# Editing an antibody Fv against a DUF4160 protein

The surface covered by this antibody Fv is a largely hydrophobic patch on a DUF4160 domain-containing protein from Bacteriovoracaceae. It takes in exposed strands, the loops beside them and one face of a helix.

Target sequence: MPKLYEYKGLVIFFYSNEHEPIHVHAQYGDTEGKIEIVLLMGQIVGLKYERVTGRKSLNRSKRLQFEKLVKVLADEIVQSWINYFVLHKKIITKKIDLKL

Starting design: VH: EVQLQESGPSLVKPSQTLSLTCSVTGDSSSINYWSWIRKFPGNKLEYMGYISNSGKTNYHPSLKSRISITRDTSKNQHYLQLSSVTTEDTATYYCANLVTFYWGEGTLVTVSA VL: DIVLTQSPATLSVTPGDSVSLSCRASQSVSFQLHWYQQKSHESPRLLIKYIIFRDSGIPSRFSGSGSGTDFTLSINSVETEDFGMYFCQQMWSSPVTFGGGTKLEIK

Modelled complex:
């Protein structure tokens, strides 16, 4: 399970067996959420937060941090998704220290 | 369950305007791109254009002078108008969502004198 | 417009054969390449989205591969319900375009 970022206890990652493109996941302790990055004609047209079936949801504070992080990094996350799933390249985890 | 259904006349005379309605039920997404796609005799598919939930439109350049896609949010419907039709516009017309990949059943429109 | 060229135009096979259908783009479509099946008098059925991801309910004998301009839909051990038309679609660049299709038919 490739990790993309670590940020204030959140771990941002892809599942290697993900069946629903394009989703990025966030884990905080035993809680988890996911965001769909919606694309049309090469552009990001939306971000949709979703619960992960069978997992405890992120608390409100962590959900907001996750949503803000993805909004800022959406283009990079999409490129990482292409690199990993389509081009079969490894992902190098980044720690995020900046305030969002 | 999301369902899309096309409706309108099955026969249109040359030079008239082709008008179709797509009715949407069960949609819960806030991000939708409602499109029209047609299939010609001979199995060739052509994207015609879309309208987004915010009202933005995109049209295939070859149709831009004759096409209009509009919507009525209160009825959860969107509409295709194609003016100055010829027999070359005979096709099965589908409405489809470009983001969620839902398609309607399609409706055959014949353009004939 | 990005032209998608599908080959072969017709592929005649016996149930149980494994086949590959080609889609070549006139320029890069990055990862926004999708595959549909269409049987006569039916709407297109999404098989594979974003090159490799099977849609819900699609059998595992279908798989997609490729990148950039060259894409392949593979069917491992064709079943009788698989006969019909197959189209690729790109949504990377406006306008959205489709390939000309490959007809999969019984030998």
């Amino acid at each position: 399970m490739p990790k993309l970022y670590e940020y204030k206890g959140l771990v941002i990652f892809f599942y290697s067996n993900e069946h629903e493109p394009i989703h990025v996941h966030a884990q905080y302790g035993d809680t988890e959420g996911k965001i769909e990055i919606v694309l049309l004609m090469g552009q990001i047209v939306g971000l949709k937060y979703e619960r992960v079936t069978g997992r405890k949801s992120l608390n409100r504070s962590k959900r907001l941090q996750f949503e803000k992080l993805v909004k800022v990094l959406a283009d990079e996350i999409v490129q990482s998704w292409i690199n990993y799933f389509v081009l079969h390249k490894k992902i190098i985890t980044k720690k995020i220290d900046l305030k969002l | 369950e999301v369902q899309l259904q096309e409706s309108g006349p099955s026969l249109v005379k040359p030079s008239q305007t082709l008008s179709l309605t797509c009715s949407v039920t069960g949609d819960s997404s806030s991000i939708n791109y409602w499109s029209w796609i047609r299939k010609f005799p001979g199995n060739k598919l052509e994207y015609m254009g879309y309208i987004s939930n915010s009202g933005k439109t995109n049209y295939h350049p070859s149709l831009k002078s004759r096409i209009s896609i509009t919507r009525d949010t209160s009825k959860n419907q969107h509409y295709l108008q194609l003016s100055s039709v010829t027999t070359e516009d005979t096709a099965t017309y589908y409405c489809a969502n470009l983001v969620t990949f839902y398609w309607g059943e399609g409706t055959l429109v014949t353009v004939s004198a | 417009d990005i032209v998608l060229t599908q080959s072969p135009a017709t592929l005649s096979v016996t149930p149980g054969d494994s086949v590959s259908l080609s889609c070549r783009a006139s320029q890069s479509v990055s990862f926004q390449l999708h595959w549909y099946q269409q049987k006569s008098h039916e709407s297109p059925r999404l098989l594979i989205k974003y090159i490799i991801f099977r849609d819900s309910g699609i059998p595992s004998r279908f798989s997609g591969s490729g990148s950039g301009t060259d894409f392949t839909l593979s069917i491992n051990s064709v079943e009788t319900e698989d006969f019909g038309m197959y189209f690729c679609q790109q949504m990377w660049s406006s306008p959205v375009t489709f390939g000309g299709g490959t007809k999969l038919e019984i030998k």

Residues are numbered sequentially along each chain, not by an antibody scheme. Binder residues are marked VH or VL, and all others belong to the target. The structures were computed, and every outcome is a prediction from a modeled interface, not a measurement.

At the start, VH lay over the target's strand residues Val38, Leu40 and Val45 to Lys48. VL covered the loop from Glu18 to Pro21 and the helix bearing Trp81, Ile82, Phe85 and Val86, while both chains met the Met41–Gly42 loop. Each step was compared with the working design, the best found up to that point.

## Step 1: VH S29Q/I31L

Predicted affinity decreased with VH S29Q/I31L, and the edits were dropped. In CDR-H1, VH Ile31 had rested on the target's Val38, Gly46 and Lys48, whereas leucine held no steady contact. VH Gln29 also lost the serine's faint touch on Lys48. New packing around Leu40 and Met41 apparently did not compensate.

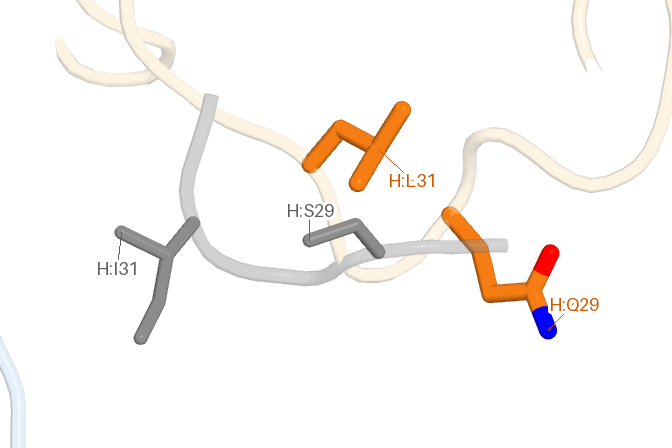
VH S29Q/I31L with the old binder laid onto the new pose, old side chains gray and new ones orange; target residues, blue in the close-ups, are too distant to appear here. These views use one predicted model apiece and draw its polar contacts as dashes; some don't hold up in repeat predictions, and the text doesn't count them.

## Step 2: VH Y33L and VL S94T

VH Y33L with VL S94T was expected to reduce affinity greatly, so neither was kept. VH Tyr33 had covered the target's Leu40 and Val45, and VL Ser94 had lain against Met41. The variant had no reliable pose, leaving the loss of the broad aromatic face as only a possible cause.

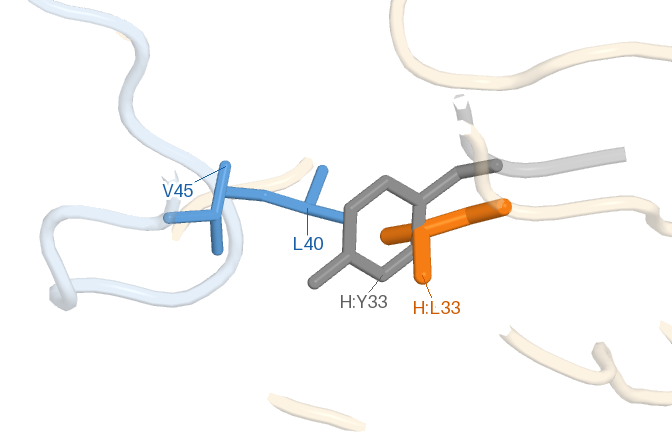
VH Y33L with target Leu40 and Val45.

## Step 3: VH I31W and VL I51W

The pair VH I31W and VL I51W lowered predicted affinity and was set aside. VH Trp31 kept the isoleucine's partners and added the target's Leu47, while VL Trp51 reached Trp81 as well as Val86. However, VL Phe53 lost Trp81 and VL Lys49 moved from Pro21 to Glu20. The bulky rings may have gained their contacts at their neighbors' expense.

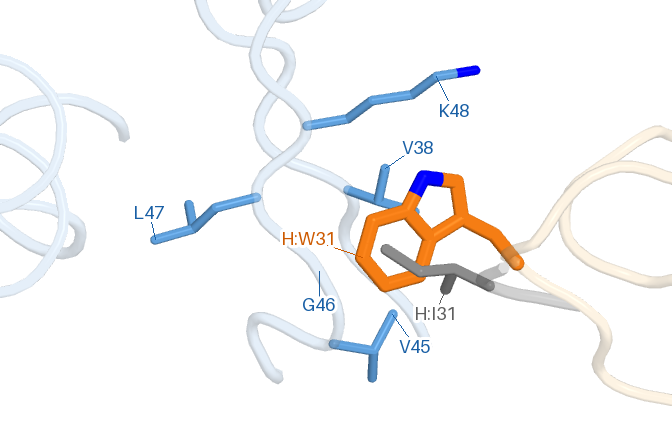
VH I31W with target Val38, Val45, Gly46, Leu47 and Lys48.

## Step 4: VH S29L and VL Q32R

Predicted affinity fell sharply for VH S29L with VL Q32R, and the working design stood. VH Ser29 had only grazed the target's Lys48, and VL Gln32 the stretch from Leu39 to Gly42. The model could not place the variant with confidence. A long, positive arginine may fit poorly against that stretch, but it was not tested alone.

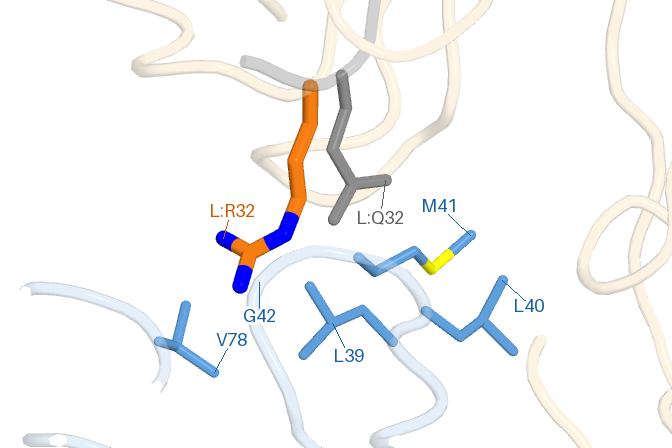
VL Q32R with target Leu39 to Gly42 and Val78.

## Step 5: VH Y33R and VL Y50L/I51M

Combining VH Y33R with VL Y50L/I51M brought a large predicted decrease in affinity, and all were discarded. VH Tyr33 had covered the target's Leu40 and Val45, VL Tyr50 had met Pro21 and Trp81, and VL Ile51 had touched Val86. No dependable pose emerged. Removing both rings from nonpolar surfaces, and putting a charge in place of one, was plausibly costly.

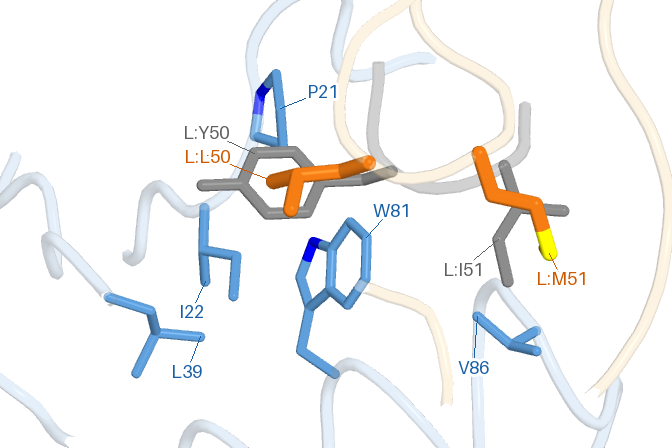
VL Y50L/I51M with target Pro21, Ile22, Leu39, Trp81 and Val86.

## Step 6: VH S29K and VL R54H

VH S29K with VL R54H was expected to reduce affinity and was not retained. Neither new side chain engaged the target, nor had VL Arg54. VH Ser30 gained a backbone hydrogen bond to the target's Lys48, but VH Ile31 lost Val38, Gly46 and Lys48. As in step 1, replacing VH Ser29 coincided with position 31 leaving the strands, hinting that the serine helps shape CDR-H1.

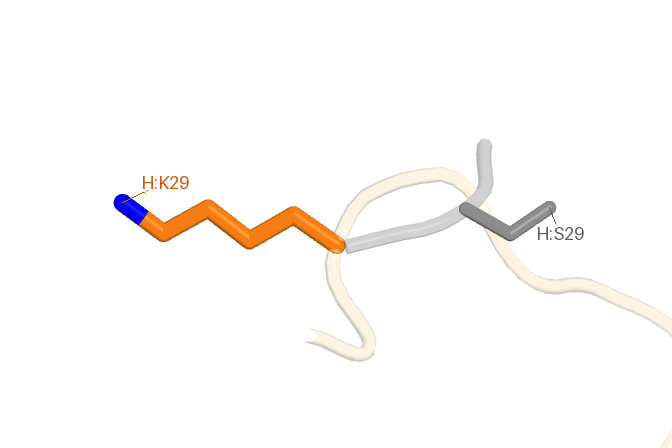
VH S29K with the old binder laid onto the new pose and no target residue near enough to draw.

## Step 7: VL S30W/M91L

With VL S30W/M91L, predicted affinity decreased, and the edits went no further. VL Trp30 found no steady partner where serine had brushed the target's Ile82. VL Leu91 preserved the methionine's main-chain hydrogen bond with Met41. Such small contact changes do not explain the result.

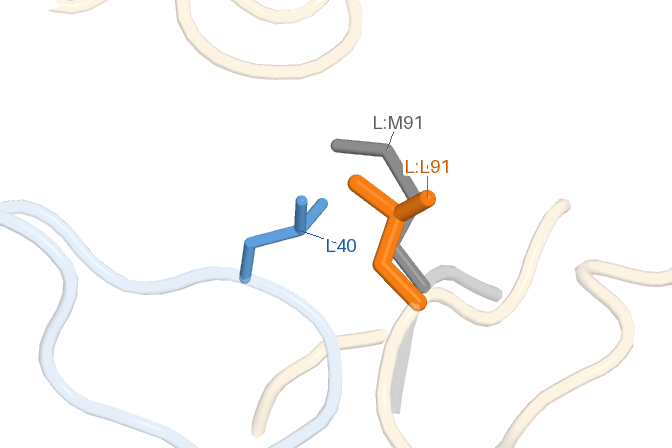
VL M91L with target Leu40.

## Step 8: VH V99Y and VL Y50Q

A steep decrease in predicted affinity followed VH V99Y with VL Y50Q, and both were rejected. VH Val99, in CDR-H3, had sat against the target's Val38, and VL Tyr50 against Pro21 and Trp81. Without a trustworthy pose, crowding at the first site cannot be told apart from lost aromatic packing at the second.

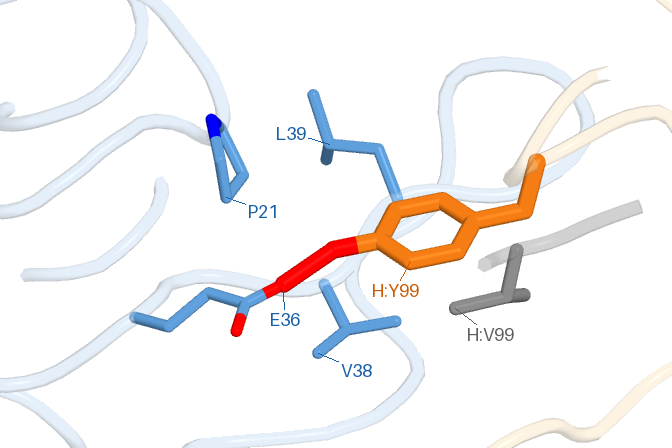
VH V99Y with target Pro21, Glu36, Val38 and Leu39.

## Step 9: VH Y33W and VL S94N

VH Y33W with VL S94N was expected to reduce affinity substantially, leaving the working design unchanged. VH Trp33 still covered the target's Leu40 and Val45, and VL Asn94 still met Met41. VH Ile31 lost Lys48, while VH Tyr47 and VL Val96 gained Met41. These shifts hardly account for so large a drop, and keeping an aromatic ring at VH 33 was evidently no guarantee.

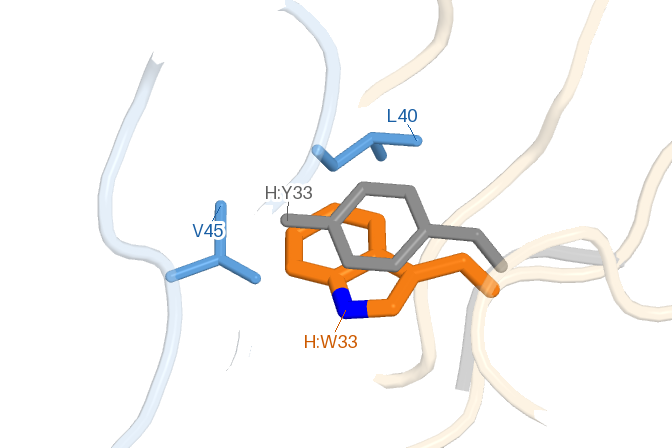
VH Y33W with target Leu40 and Val45.

## Step 10: VL F31P/W92F/S93A

Predicted affinity increased with VL F31P/W92F/S93A, which became the working design. In CDR-L1, VL Pro31 kept the target's Leu39, Trp81 and Ile82 but gave up the phenylalanine's reach to Ile22 and Val78. In CDR-L3, VL Phe92 kept the backbone hydrogen bond with Gly42 without the tryptophan's packing there, and VL Ala93 lightly touched Met41, which serine had not.

Nearby, VL Gln32 settled onto Leu39, and VH Tyr47 and VH Asn58 onto Met41. Smaller side chains and a proline-stiffened loop may have let the Fv seat better, though no single edit can take the credit.

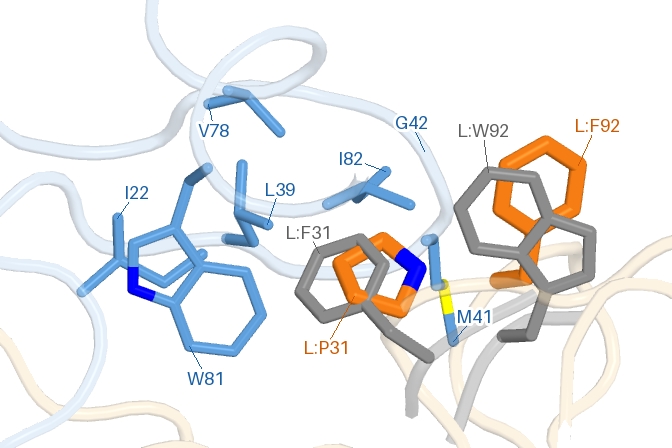
VL F31P/W92F with target Ile22, Leu39, Met41, Gly42, Val78, Trp81 and Ile82.

## Step 11: VH V99W and VL Q32Y

For VH V99W with VL Q32Y, predicted affinity dropped steeply, and neither edit was carried forward. VH Val99 and VL Gln32 had contacted the target's adjacent Val38 and Leu39. The variant's placement was uncertain, but as in step 8, a large ring at VH 99 may have lacked room.

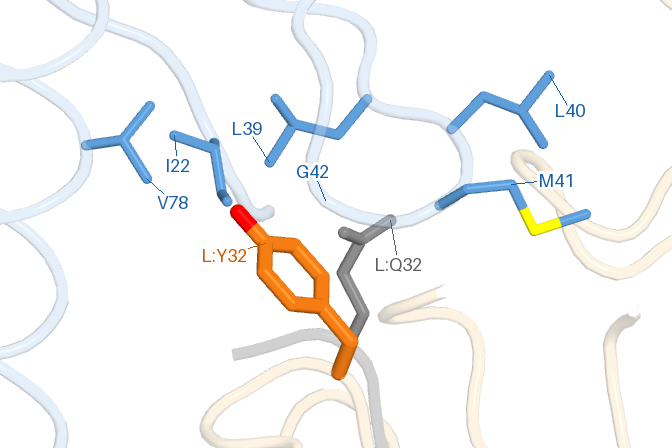
VL Q32Y with target Ile22, Leu39 to Gly42 and Val78.

## Step 12: VL S30N/Q32E

VL S30N/Q32E was expected to enhance affinity and entered the working design. Where glutamine had simply rested on the target's Leu39, VL Glu32 also reached Leu40 and hydrogen-bonded to the backbone of Met41 and Gly42. A carboxylate is a good acceptor for exposed backbone NH groups, which probably suits this loop. VL Phe92 also gained packing on Gly42. VL Asn30 merely traded a light touch on Ile82 for one on Val86, so the glutamate is the likelier contributor, although it was not isolated.

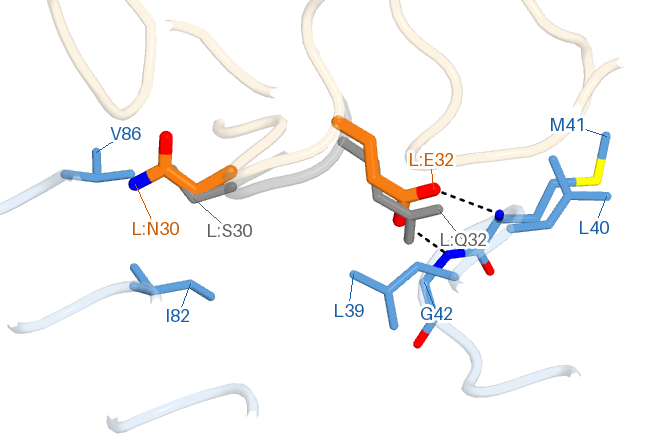
VL S30N/Q32E with target Leu39 to Gly42, Ile82 and Val86.

## Step 13: VL P31F/F92W

VL P31F/F92W, restoring two starting residues, decreased predicted affinity, so proline and phenylalanine stayed. VL Phe31 reached the target's Ile22 and Val78 again but lost Trp81, and VL Trp92 engaged Gly42 as phenylalanine had. Meanwhile VL Glu32 lost its packing on Leu39 and Leu40 and its hydrogen bond to Met41. The smaller pair therefore seems to help the glutamate sit against the loop.

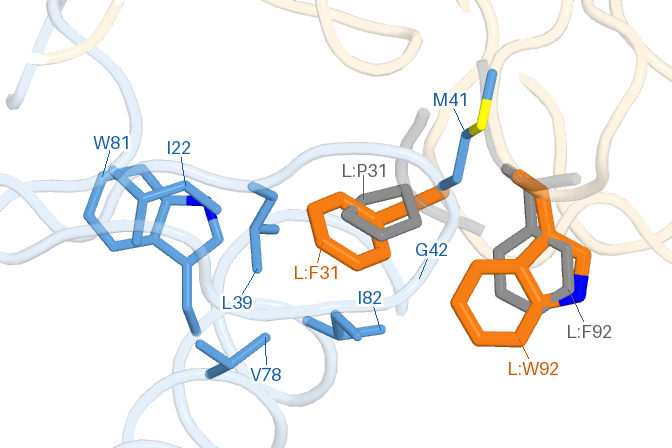
VL P31F/F92W with target Ile22, Leu39, Met41, Gly42, Val78, Trp81 and Ile82.

## Step 14: VH N53D and VL I52L

VH N53D with VL I52L increased predicted affinity, and both joined the working design. VH 53 had no steady target contact as either residue. VL Leu52 only skimmed the target's Phe85 and Val86, whereas isoleucine had packed against Phe85. The contacts offer no explanation for the gain.

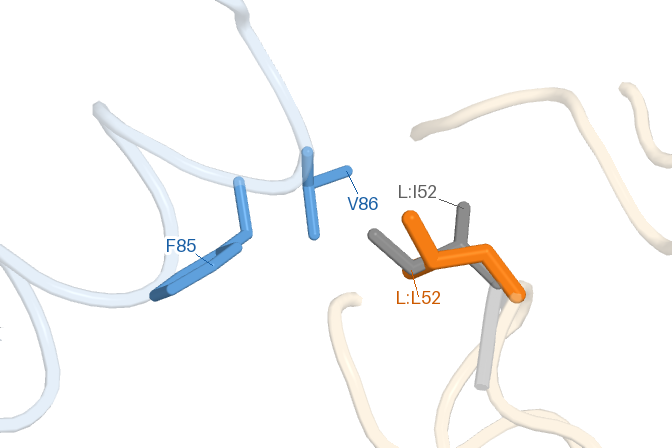
VL I52L with target Phe85 and Val86.

## Step 15: VH I31V and VL E32Y/K49Y

VH I31V with VL E32Y/K49Y was expected to reduce affinity markedly and was not adopted. VH Val31 touched the target's Val45 instead of Val38 and Gly46. VL Tyr32 lay on Leu39 and Gly42 without the glutamate's hydrogen bonds. At framework position VL 49, tyrosine kept Pro21 but lost the salt bridge that lysine made with Glu20 in the working design. Losing these polar anchors probably contributed, along with packing lost at Leu39, Leu40 and Phe85.

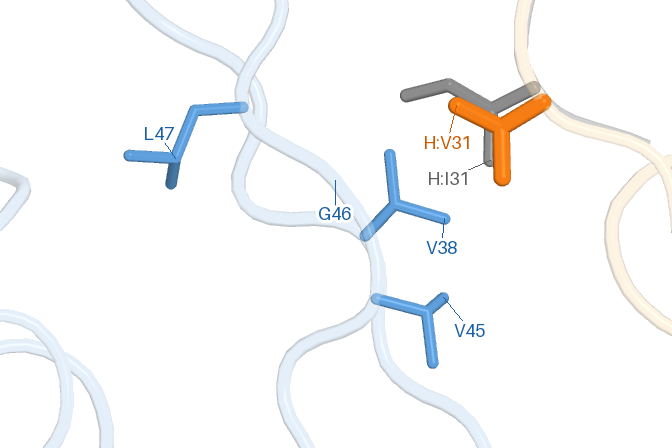
VH I31V with target Val38, Val45, Gly46 and Leu47.

## Step 16: VH S54D and VL P31V

Predicted affinity decreased greatly with VH S54D and VL P31V, and the working design was retained. VH 54 stayed clear of the target. VL Val31 kept the target's Trp81 and Ile82 but lost Leu39, and VH Tyr47 and VH Asn58 came off Met41. Since both valine and phenylalanine appeared in poorer variants, proline's backbone constraint may matter more than small size, though the aspartate could share the blame.

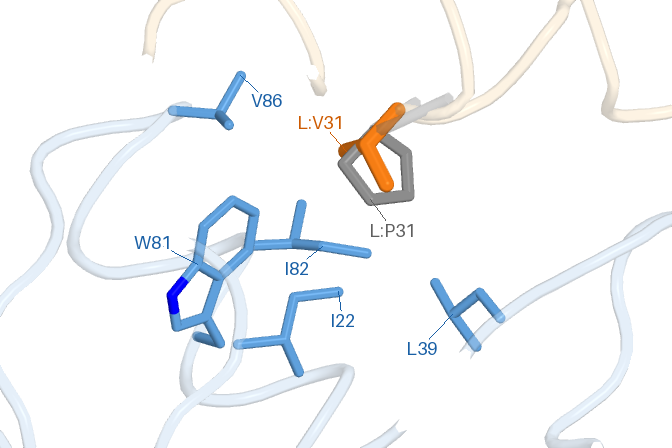
VL P31V with target Ile22, Leu39, Trp81, Ile82 and Val86.

## Step 17: VL Y50H/I51L

The CDR-L2 edits VL Y50H/I51L produced a large decrease in predicted affinity and were dropped. VL Tyr50 had by now spanned the target's Pro21 and Ile22, but histidine reached only Pro21. VL Leu51 kept the contact with Val86, while VL Glu32 lost its hydrogen bond to Met41. Together with the leucine and glutamine variants, this suggests that VL 50 benefits from a full tyrosine ring.

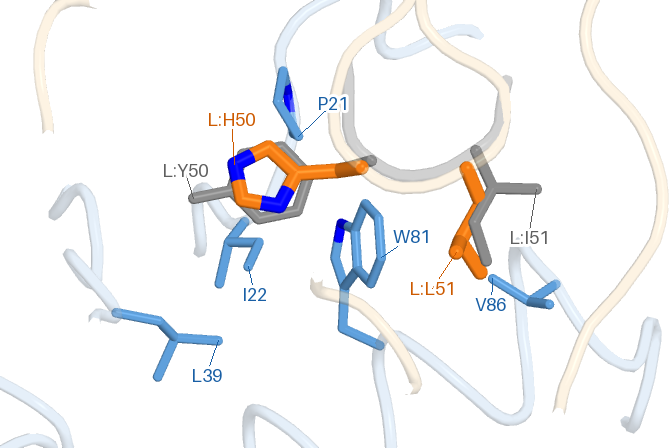
VL Y50H/I51L with target Pro21, Ile22, Leu39, Trp81 and Val86.

## Step 18: VH S30G and VL F53I

VH S30G with VL F53I was expected to reduce affinity considerably, and neither was kept. VL Phe53 had bridged the target's His19 and Pro21 to Trp81 and Phe85, whereas isoleucine picked up Glu20 but lost Phe85. VH Gly30 gave up a faint contact with Lys48, and VH packing on Gly46, Leu40 and Met41 thinned. Either the missing ring or a looser CDR-H1 could be responsible.

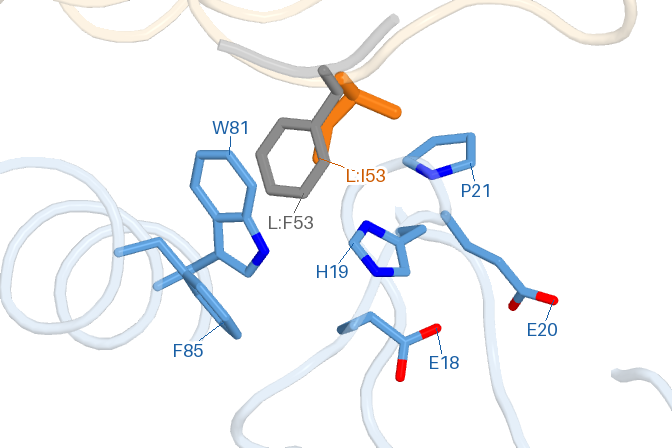
VL F53I with target Glu18 to Pro21, Trp81 and Phe85.

## The resulting design

The best design overall came from step 14 and carried VH N53D and VL S30N/F31P/Q32E/I52L/W92F/S93A. Its interface was modeled with confidence, and its predicted affinity was far higher than that of the starting design.

Final design: VH: EVQLQESGPSLVKPSQTLSLTCSVTGDSSSINYWSWIRKFPGNKLEYMGYISDSGKTNYHPSLKSRISITRDTSKNQHYLQLSSVTTEDTATYYCANLVTFYWGEGTLVTVSA VL: DIVLTQSPATLSVTPGDSVSLSCRASQSVNPELHWYQQKSHESPRLLIKYILFRDSGIPSRFSGSGSGTDFTLSINSVETEDFGMYFCQQMFASPVTFGGGTKLEIK

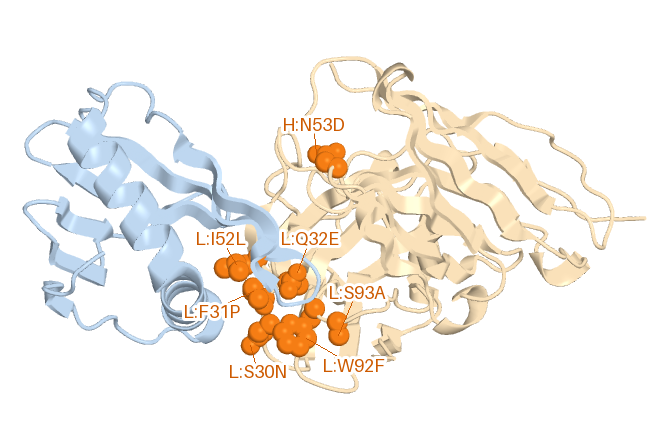
The whole final complex, with the target pale blue, the binder pale orange and side chains that differ from the start as orange spheres.

## What this target wants from a binder

The predictions favor a binder that encloses the target's Leu39 to Gly42. VH Tyr33, VH Tyr50 and VH Leu98 covered Leu40, while VH Tyr47, VH Tyr50, VH Asn58 and VL Ser94 surrounded Met41. The loop's backbone was met by the main chain of VL 91 and VL 92 and by the carboxylate of VL Glu32, which did best alongside VL Pro31 and VL Phe92.

On one flank, the models favor compact, branched side chains against the target's Val38, namely VH Ile31 and VH Val99. On the other, they favor rings at VL Tyr50 and VL Phe53 over Pro21, Ile22, Trp81 and Phe85, with VL Ile51 on Val86 and a positive VL Lys49 facing Glu20.

The predictions argue against arginine or tyrosine at VL 32, bulky rings at VH 31, VH 99 or VL 51, and replacing VH Ser29, VH Tyr33 or the CDR-L2 aromatics. Because edits always came in groups, these preferences are inferences. Overall, the models favored close fit and well-placed polar partners over added hydrophobic bulk.